Scientist: Which surface does this minibinder cover? Its target is an Ig-like domain-containing protein.

The target sequence is: MNIYQYGDTVRFECVFYNFEGEKVDPQLIKVVIYDQKYREVKTEVLTSTNKKAVGEYFYDYTTPKKEQKLYYEWYGEIDGTPSLRRGSFMTRFI

The 90-residue starting binder is: NAEIAREMGRLQARSAAEQLSNAESEEEKKRIKREFRQKFRQIVKENLKYAVEIAKAAIFFVLNSPDVEVSDKKDVIKIILAVLLEELSQ

Structure prediction before any mutation:
Amino acid sequence: MNIYQYGDTVRFECVFYNFEGEKVDPQLIKVVIYDQKYREVKTEVLTSTNKKAVGEYFYDYTTPKKEQKLYYEWYGEIDGTPSLRRGSFMTRFI
Amino acid sequence: NAEIAREMGRLQARSAAEQLSNAESEEEKKRIKREFRQKFRQIVKENLKYAVEIAKAAIFFVLNSPDVEVSDKKDVIKIILAVLLEELSQ
Repeated sequence: MNIYQYGDTVRFECVFYNFEGEKVDPQLIKVVIYDQKYREVKTEVLTSTNKKAVGEYFYDYTTPKKEQKLYYEWYGEIDGTPSLRRGSFMTRFI
Repeated sequence: NAEIAREMGRLQARSAAEQLSNAESEEEKKRIKREFRQKFRQIVKENLKYAVEIAKAAIFFVLNSPDVEVSDKKDVIKIILAVLLEELSQ
């Protein structure tokens, strides 16, 4: 689990693959940030401005000025089916 | 397609509404609205075929956002309409 200084901007990255193992661009890409009670605190739709390469995306998140545990969720809709990846991180003063 | 485009509009409007409901100052609200304009315009530009559907979905969401002040709702709707007109006239 990564620990970041609160108020910092963190770059999250994700790569999307189809079932054949090829990198693909989902039809809908979003990042959701959840608090420790699993409530959505941020949802962002991604566009080509977040694209590094085919199937490769980034999202810059400025963390709240608060010590807490947060969760990120990458969501990609590929050929009508969802592709999800979740992780957790913590924000602290130091 | 059209369902995905409408979802994009709703999600971006939801993001703006949540931020506006939690904003502590008028300066923060101006920043939120400026960022919404930039992000919403990019979504419309990349999905121009569905621009009207995207805008309609976003407007409907904002109108039904209970925790957002009426003045902020009006500002966001004006932004949505301005972006729609700008992109359709290109």

Colleague: It covers a patch of strands and adjoining loops, mainly target Q27, L28 and E40 through T47, and reaches a short helix at S48 to N50. The binder's first and second helices supply the contacts. All structures and binding changes here are computed predictions, not laboratory measurements.

Scientist: Take the starting binder as the current lead. How do M8Q and E46D together affect the thermodynamic favourability of binding?

Colleague: It is predicted to drop sharply. Binder M8, in helix 1, rests against target L28, while binder E46, in helix 2, lies against target T47 and hydrogen-bonds to S48. Glutamine makes a greasy contact polar and aspartate shortens the reach, so either could be responsible. The mutant has no reliable placement from which to read new contacts.

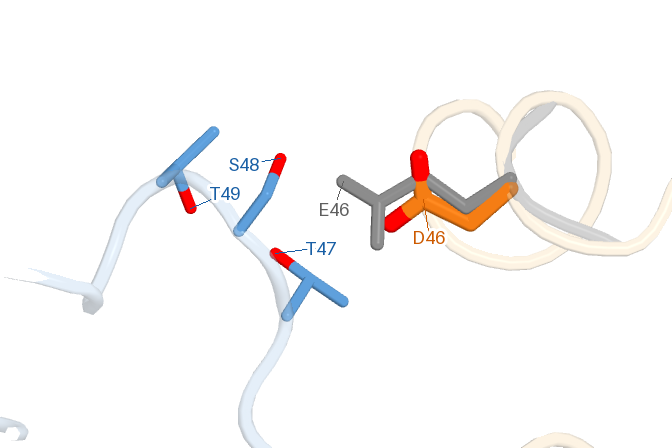
Binder E46D is overlaid on the earlier pose near target T47, S48 and T49, with the old side chain gray, the new one orange and target residues blue. The close-ups each come from a single predicted structure, whose polar contacts are dashed; the text counts only contacts that most of the models share.

Scientist: Does the R31E mutant gain or lose affinity?

Colleague: Neither; predicted affinity is about the same. This helix 2 position makes no lasting contact with the target as arginine or glutamate, which probably explains why reversing its charge matters little. The substitution is not kept.

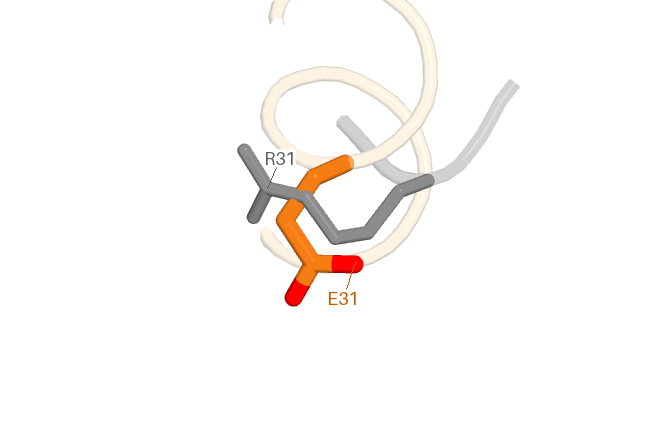
Binder R31E is shown, with no target residue close enough to draw.

Scientist: Is binding preserved with K39M?

Colleague: No, it is predicted to be greatly reduced. Binder K39, in helix 2, lies against target E44 and forms a salt bridge with it, although the positive target K42 is also close. Methionine keeps a long side chain but drops the charge, and the mutant finds no convincing fit. The salt bridge seems to be worth more than relief from that repulsion.

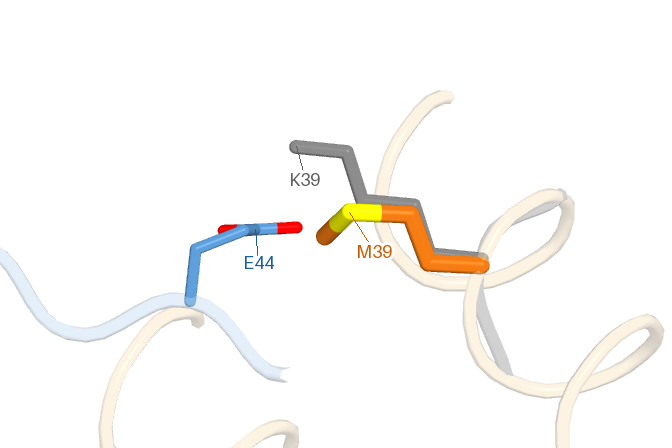
Binder K39M is overlaid on the earlier pose beside target E44.

Scientist: Suppose I say M8Q with F61E would impair recognition of the target. True?

Colleague: True, modelled recognition is severely impaired, leaving the new contacts uncertain. Binder F61, in helix 3, has no regular contact with the target, whereas M8 touches target L28. Losing that nonpolar contact is a plausible cause, but an effect of F61E on the binder's fold cannot be excluded.

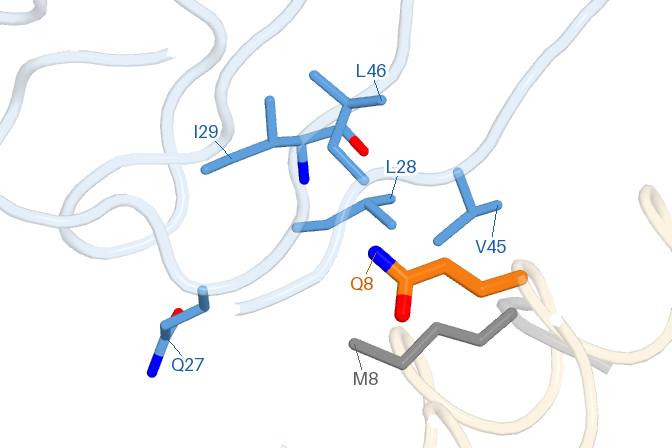
Binder M8Q is overlaid on the earlier pose near target Q27, L28 and V45.

Scientist: What do you predict for complex formation with K39Q and A58I?

Colleague: It is predicted to be strongly disfavoured, with no dependable bound arrangement. Glutamine can hydrogen-bond but, like methionine, cannot replace the salt bridge to target E44. That fits a need for positive charge at binder position 39, though A58I, off the interface in helix 3, adds bulk that may also matter.

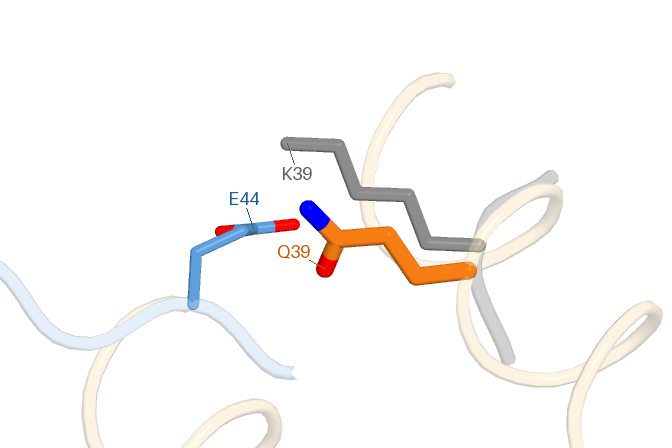
Binder K39Q is overlaid on the earlier pose beside target E44.

Scientist: Is E46S neutral as far as binding goes?

Colleague: No, it is predicted to be very detrimental. The binder's glutamate hydrogen-bonds to both the backbone and the side chain of target S48, and a carboxylate generally suits the start of a helix, where backbone NH groups are exposed. Serine is uncharged and probably too short to do the same, although the mutant's placement is too uncertain to show this.

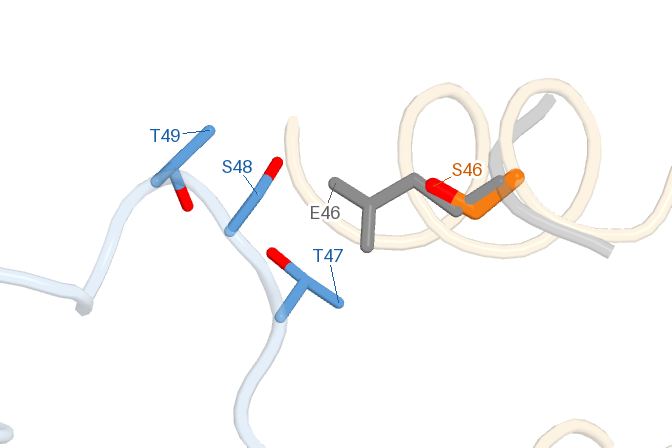
Binder E46S is shown with target T47, S48 and T49.

Scientist: Does binding become more or less favourable with M8W and R14H?

Colleague: Far less, by the prediction, and no clear docking emerges. Tryptophan may be too bulky where methionine meets target L28. Histidine, shorter than arginine and mostly neutral, is unlikely to keep the salt bridge from helix 1 to target E40. The effects cannot be separated here.

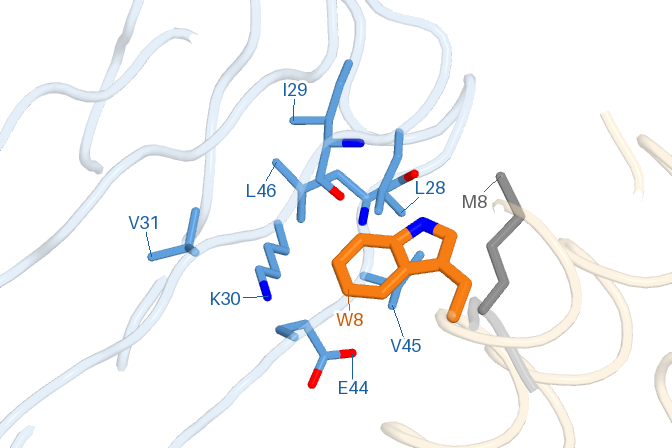
Binder M8W is overlaid on the earlier pose near target L28, K30 and V45.

Scientist: Tell me whether E7A with E46I gains or loses affinity.

Colleague: It loses a great deal of predicted affinity, and its contacts are unresolved. Binder E7, in helix 1, only grazes target L28. The likelier cause is E46I, since an isoleucine side chain cannot hydrogen-bond to target S48, but E7A may contribute.

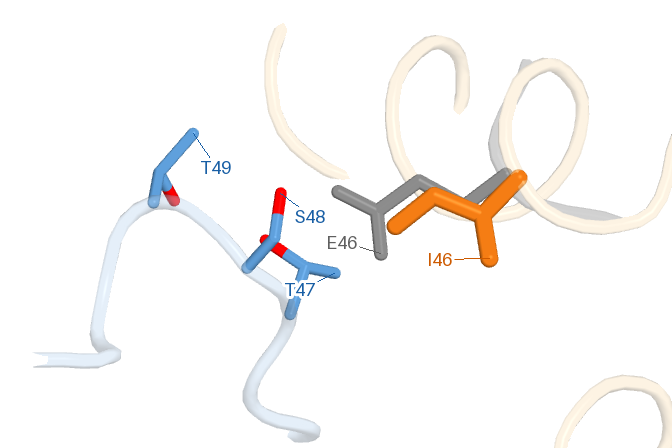
Binder E46I is overlaid on the earlier pose near target T47, S48 and T49.

Scientist: Does binding hold up with I4E and Q12F?

Colleague: No, it is expected to fall steeply, and the mutant has no trustworthy position on the target. In helix 1, binder I4 leans on target Q27, while binder Q12 just brushes target E44 and V45. A charge in place of a nonpolar contact could be costly, as could a large ring beside the target strand.

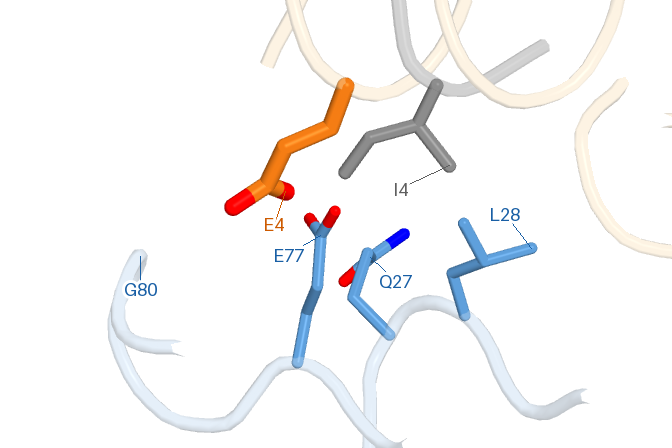
Binder I4E is shown with target Q27, L28, E77 and G80.

Scientist: S21A would impair recognition. True or not?

Colleague: Not true; predicted recognition stays about level. Neither serine nor alanine at this helix 1 position consistently reaches the target, so the hydroxyl appears dispensable. The starting binder remains the current lead.

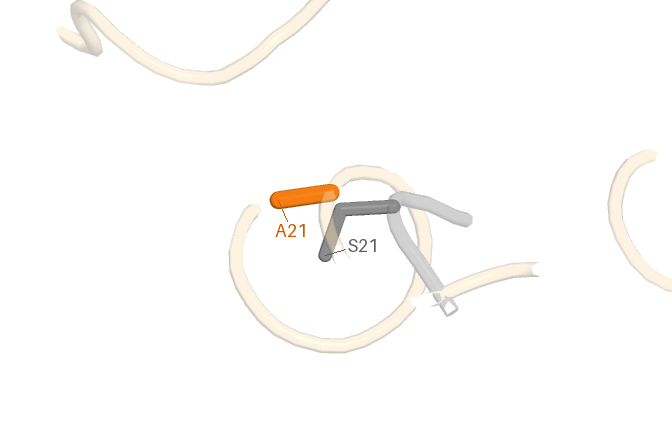
Binder S21A is shown, with no target residue near enough to draw.

Scientist: Predict the effect of E3R on complex formation.

Colleague: It is predicted to be favoured. Binder E3, near the beginning of helix 1, has no stable partner on the target, but arginine forms a salt bridge with target E77. Its length and positive charge apparently let the binder use an acidic residue beside the main patch. This mutant becomes the current lead, so E3R is carried forward.

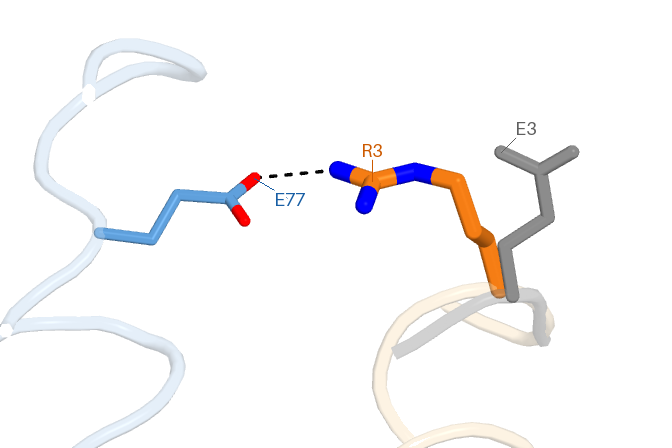
Binder E3R is shown with target E77.

Scientist: Is adding R31E and F61E together a neutral change?

Colleague: No, it is highly beneficial to predicted binding. Neither position holds a contact with the target before or after, but the interface shifts elsewhere. Binder I4 now also touches target L28, and binder Q12 hydrogen-bonds to the backbone of target T43 and V45. Binder K39 is no longer close to the like-charged target K42, while binder R14 loses its salt bridge to target E40.

The contacts do not explain how the substitutions cause this. A change in helix packing or overall charge is possible. R31E alone changes little in the starting binder, but neither is tested alone alongside E3R, so the credit belongs to the pair. Both join the current lead.

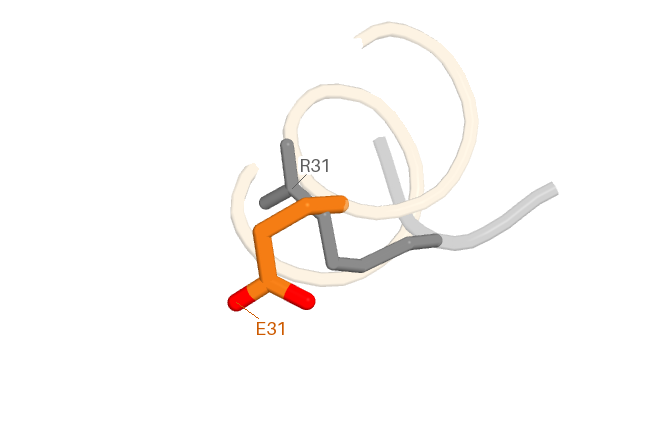
Binder R31E is shown, with no target residue within drawing range.

Scientist: What happens to the favourability of binding with M8V and E46N?

Colleague: It goes far down in the prediction, with no well-defined complex. In the current lead, binder M8 sits against target V45. Valine is shorter and less suited to a helix, while asparagine lacks the charge and reach that glutamate brings to target S48. Either substitution could hurt, and neither is kept.

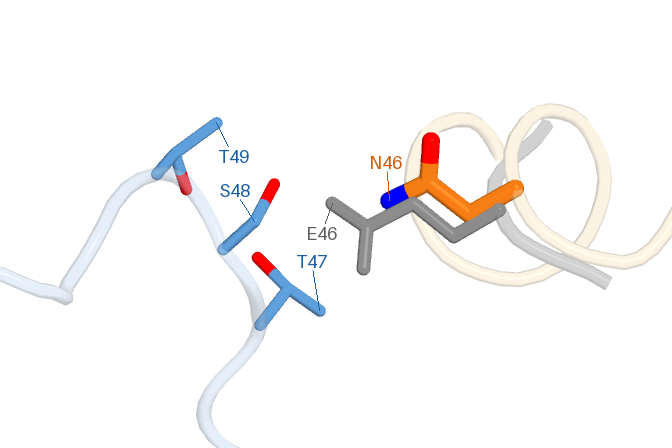
Binder E46N is overlaid on the earlier pose near target T47, S48 and T49.

Scientist: Is affinity gained or lost with I4E and E35F?

Colleague: Predicted affinity is lost, by a wide margin. Binder I4 covers target Q27 and L28, and binder E35, in helix 2, forms a salt bridge with target K42. The mutant cannot be placed with confidence, but it puts a charge at a nonpolar contact and removes one from an ion pair, and both may count against it.

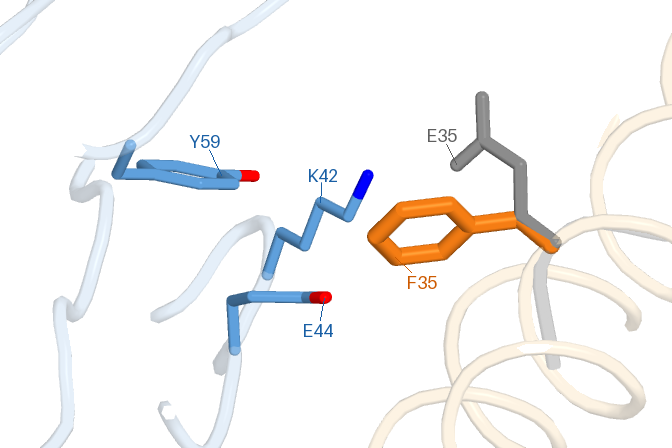
Binder E35F is overlaid on the earlier pose near target K42, E44 and Y59.

Scientist: Does I43H preserve binding?

Colleague: No, computed binding is much reduced, and no settled fit remains. Binder I43, in helix 2, presses against target V45, as do M8 and L11 from helix 1. Histidine's polar, flat ring probably suits this hydrophobic cluster poorly. The current lead stands.

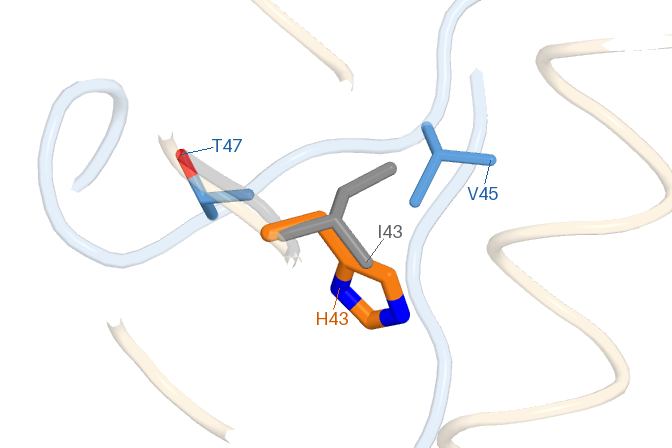
Binder I43H is overlaid on the earlier pose near target V45 and T47.

Scientist: Is it true that I4V with E35D would impair recognition?

Colleague: Yes, predicted recognition is plainly impaired, though less than with I43H. Valine still touches target Q27 and L28. Aspartate keeps the salt bridge to target K42, but now lies near the like-charged target E44. Binder K39 also loses its packing and backbone hydrogen bond with target V45, and its hydrogen bond to target N50. Shortening these side chains may therefore disturb their neighbours, though which substitution matters more is unclear. Neither is kept.

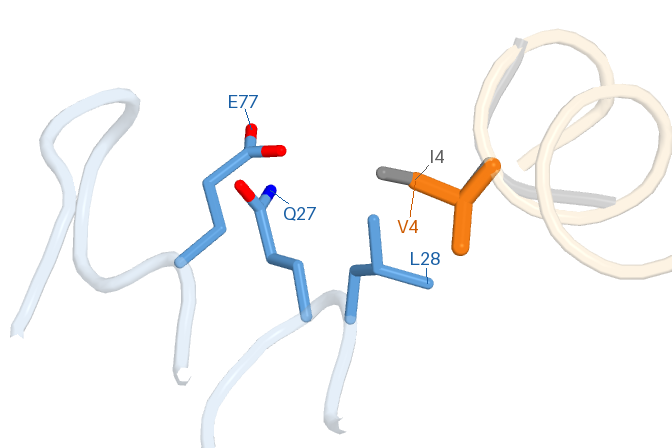
Binder I4V is shown with target Q27, L28 and E77.

Scientist: Which design is best overall?

Colleague: The one carrying E3R, R31E and F61E. Its predicted binding is far better than the starting binder's, and its interface is modelled with confidence.

Its sequence is: NARIAREMGRLQARSAAEQLSNAESEEEKKEIKREFRQKFRQIVKENLKYAVEIAKAAIFEVLNSPDVEVSDKKDVIKIILAVLLEELSQ

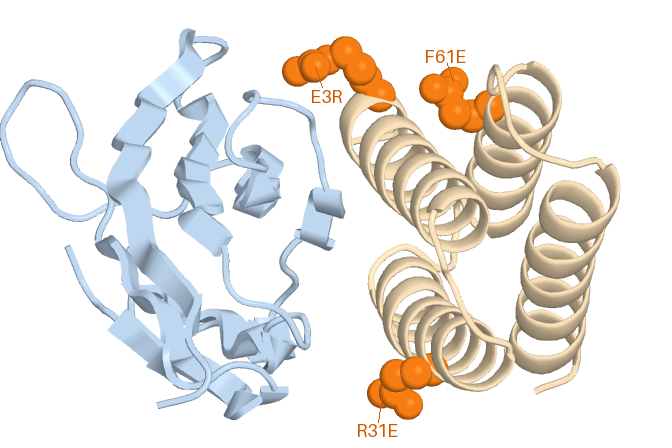
The whole final complex is shown with the target pale blue, the binder pale orange and side chains that differ from the start as orange spheres.

Scientist: So what does this target want from a binder?

Colleague: The predictions favour a hydrophobic centre, with binder I4, M8, L11 and I43 covering target L28 and V45. Beside it, polar side chains at binder Q12 and S15 hydrogen-bond to the target's strand backbone. Around the edge they favour long, charged side chains: binder R3 for target E77, E35 for target K42, K39 for target E44, and E46 for hydrogen bonds to target S48. Single substitutions support binder positions 3, 39, 43 and 46 most directly; the rest depend on paired substitutions or modelled contacts. Glutamates at binder 31 and 61 are favoured together, despite lying off the interface.

The predictions argue against putting polar or charged residues in the hydrophobic centre, neutralising binder K39, or trading binder E46 for a shorter or nonpolar side chain.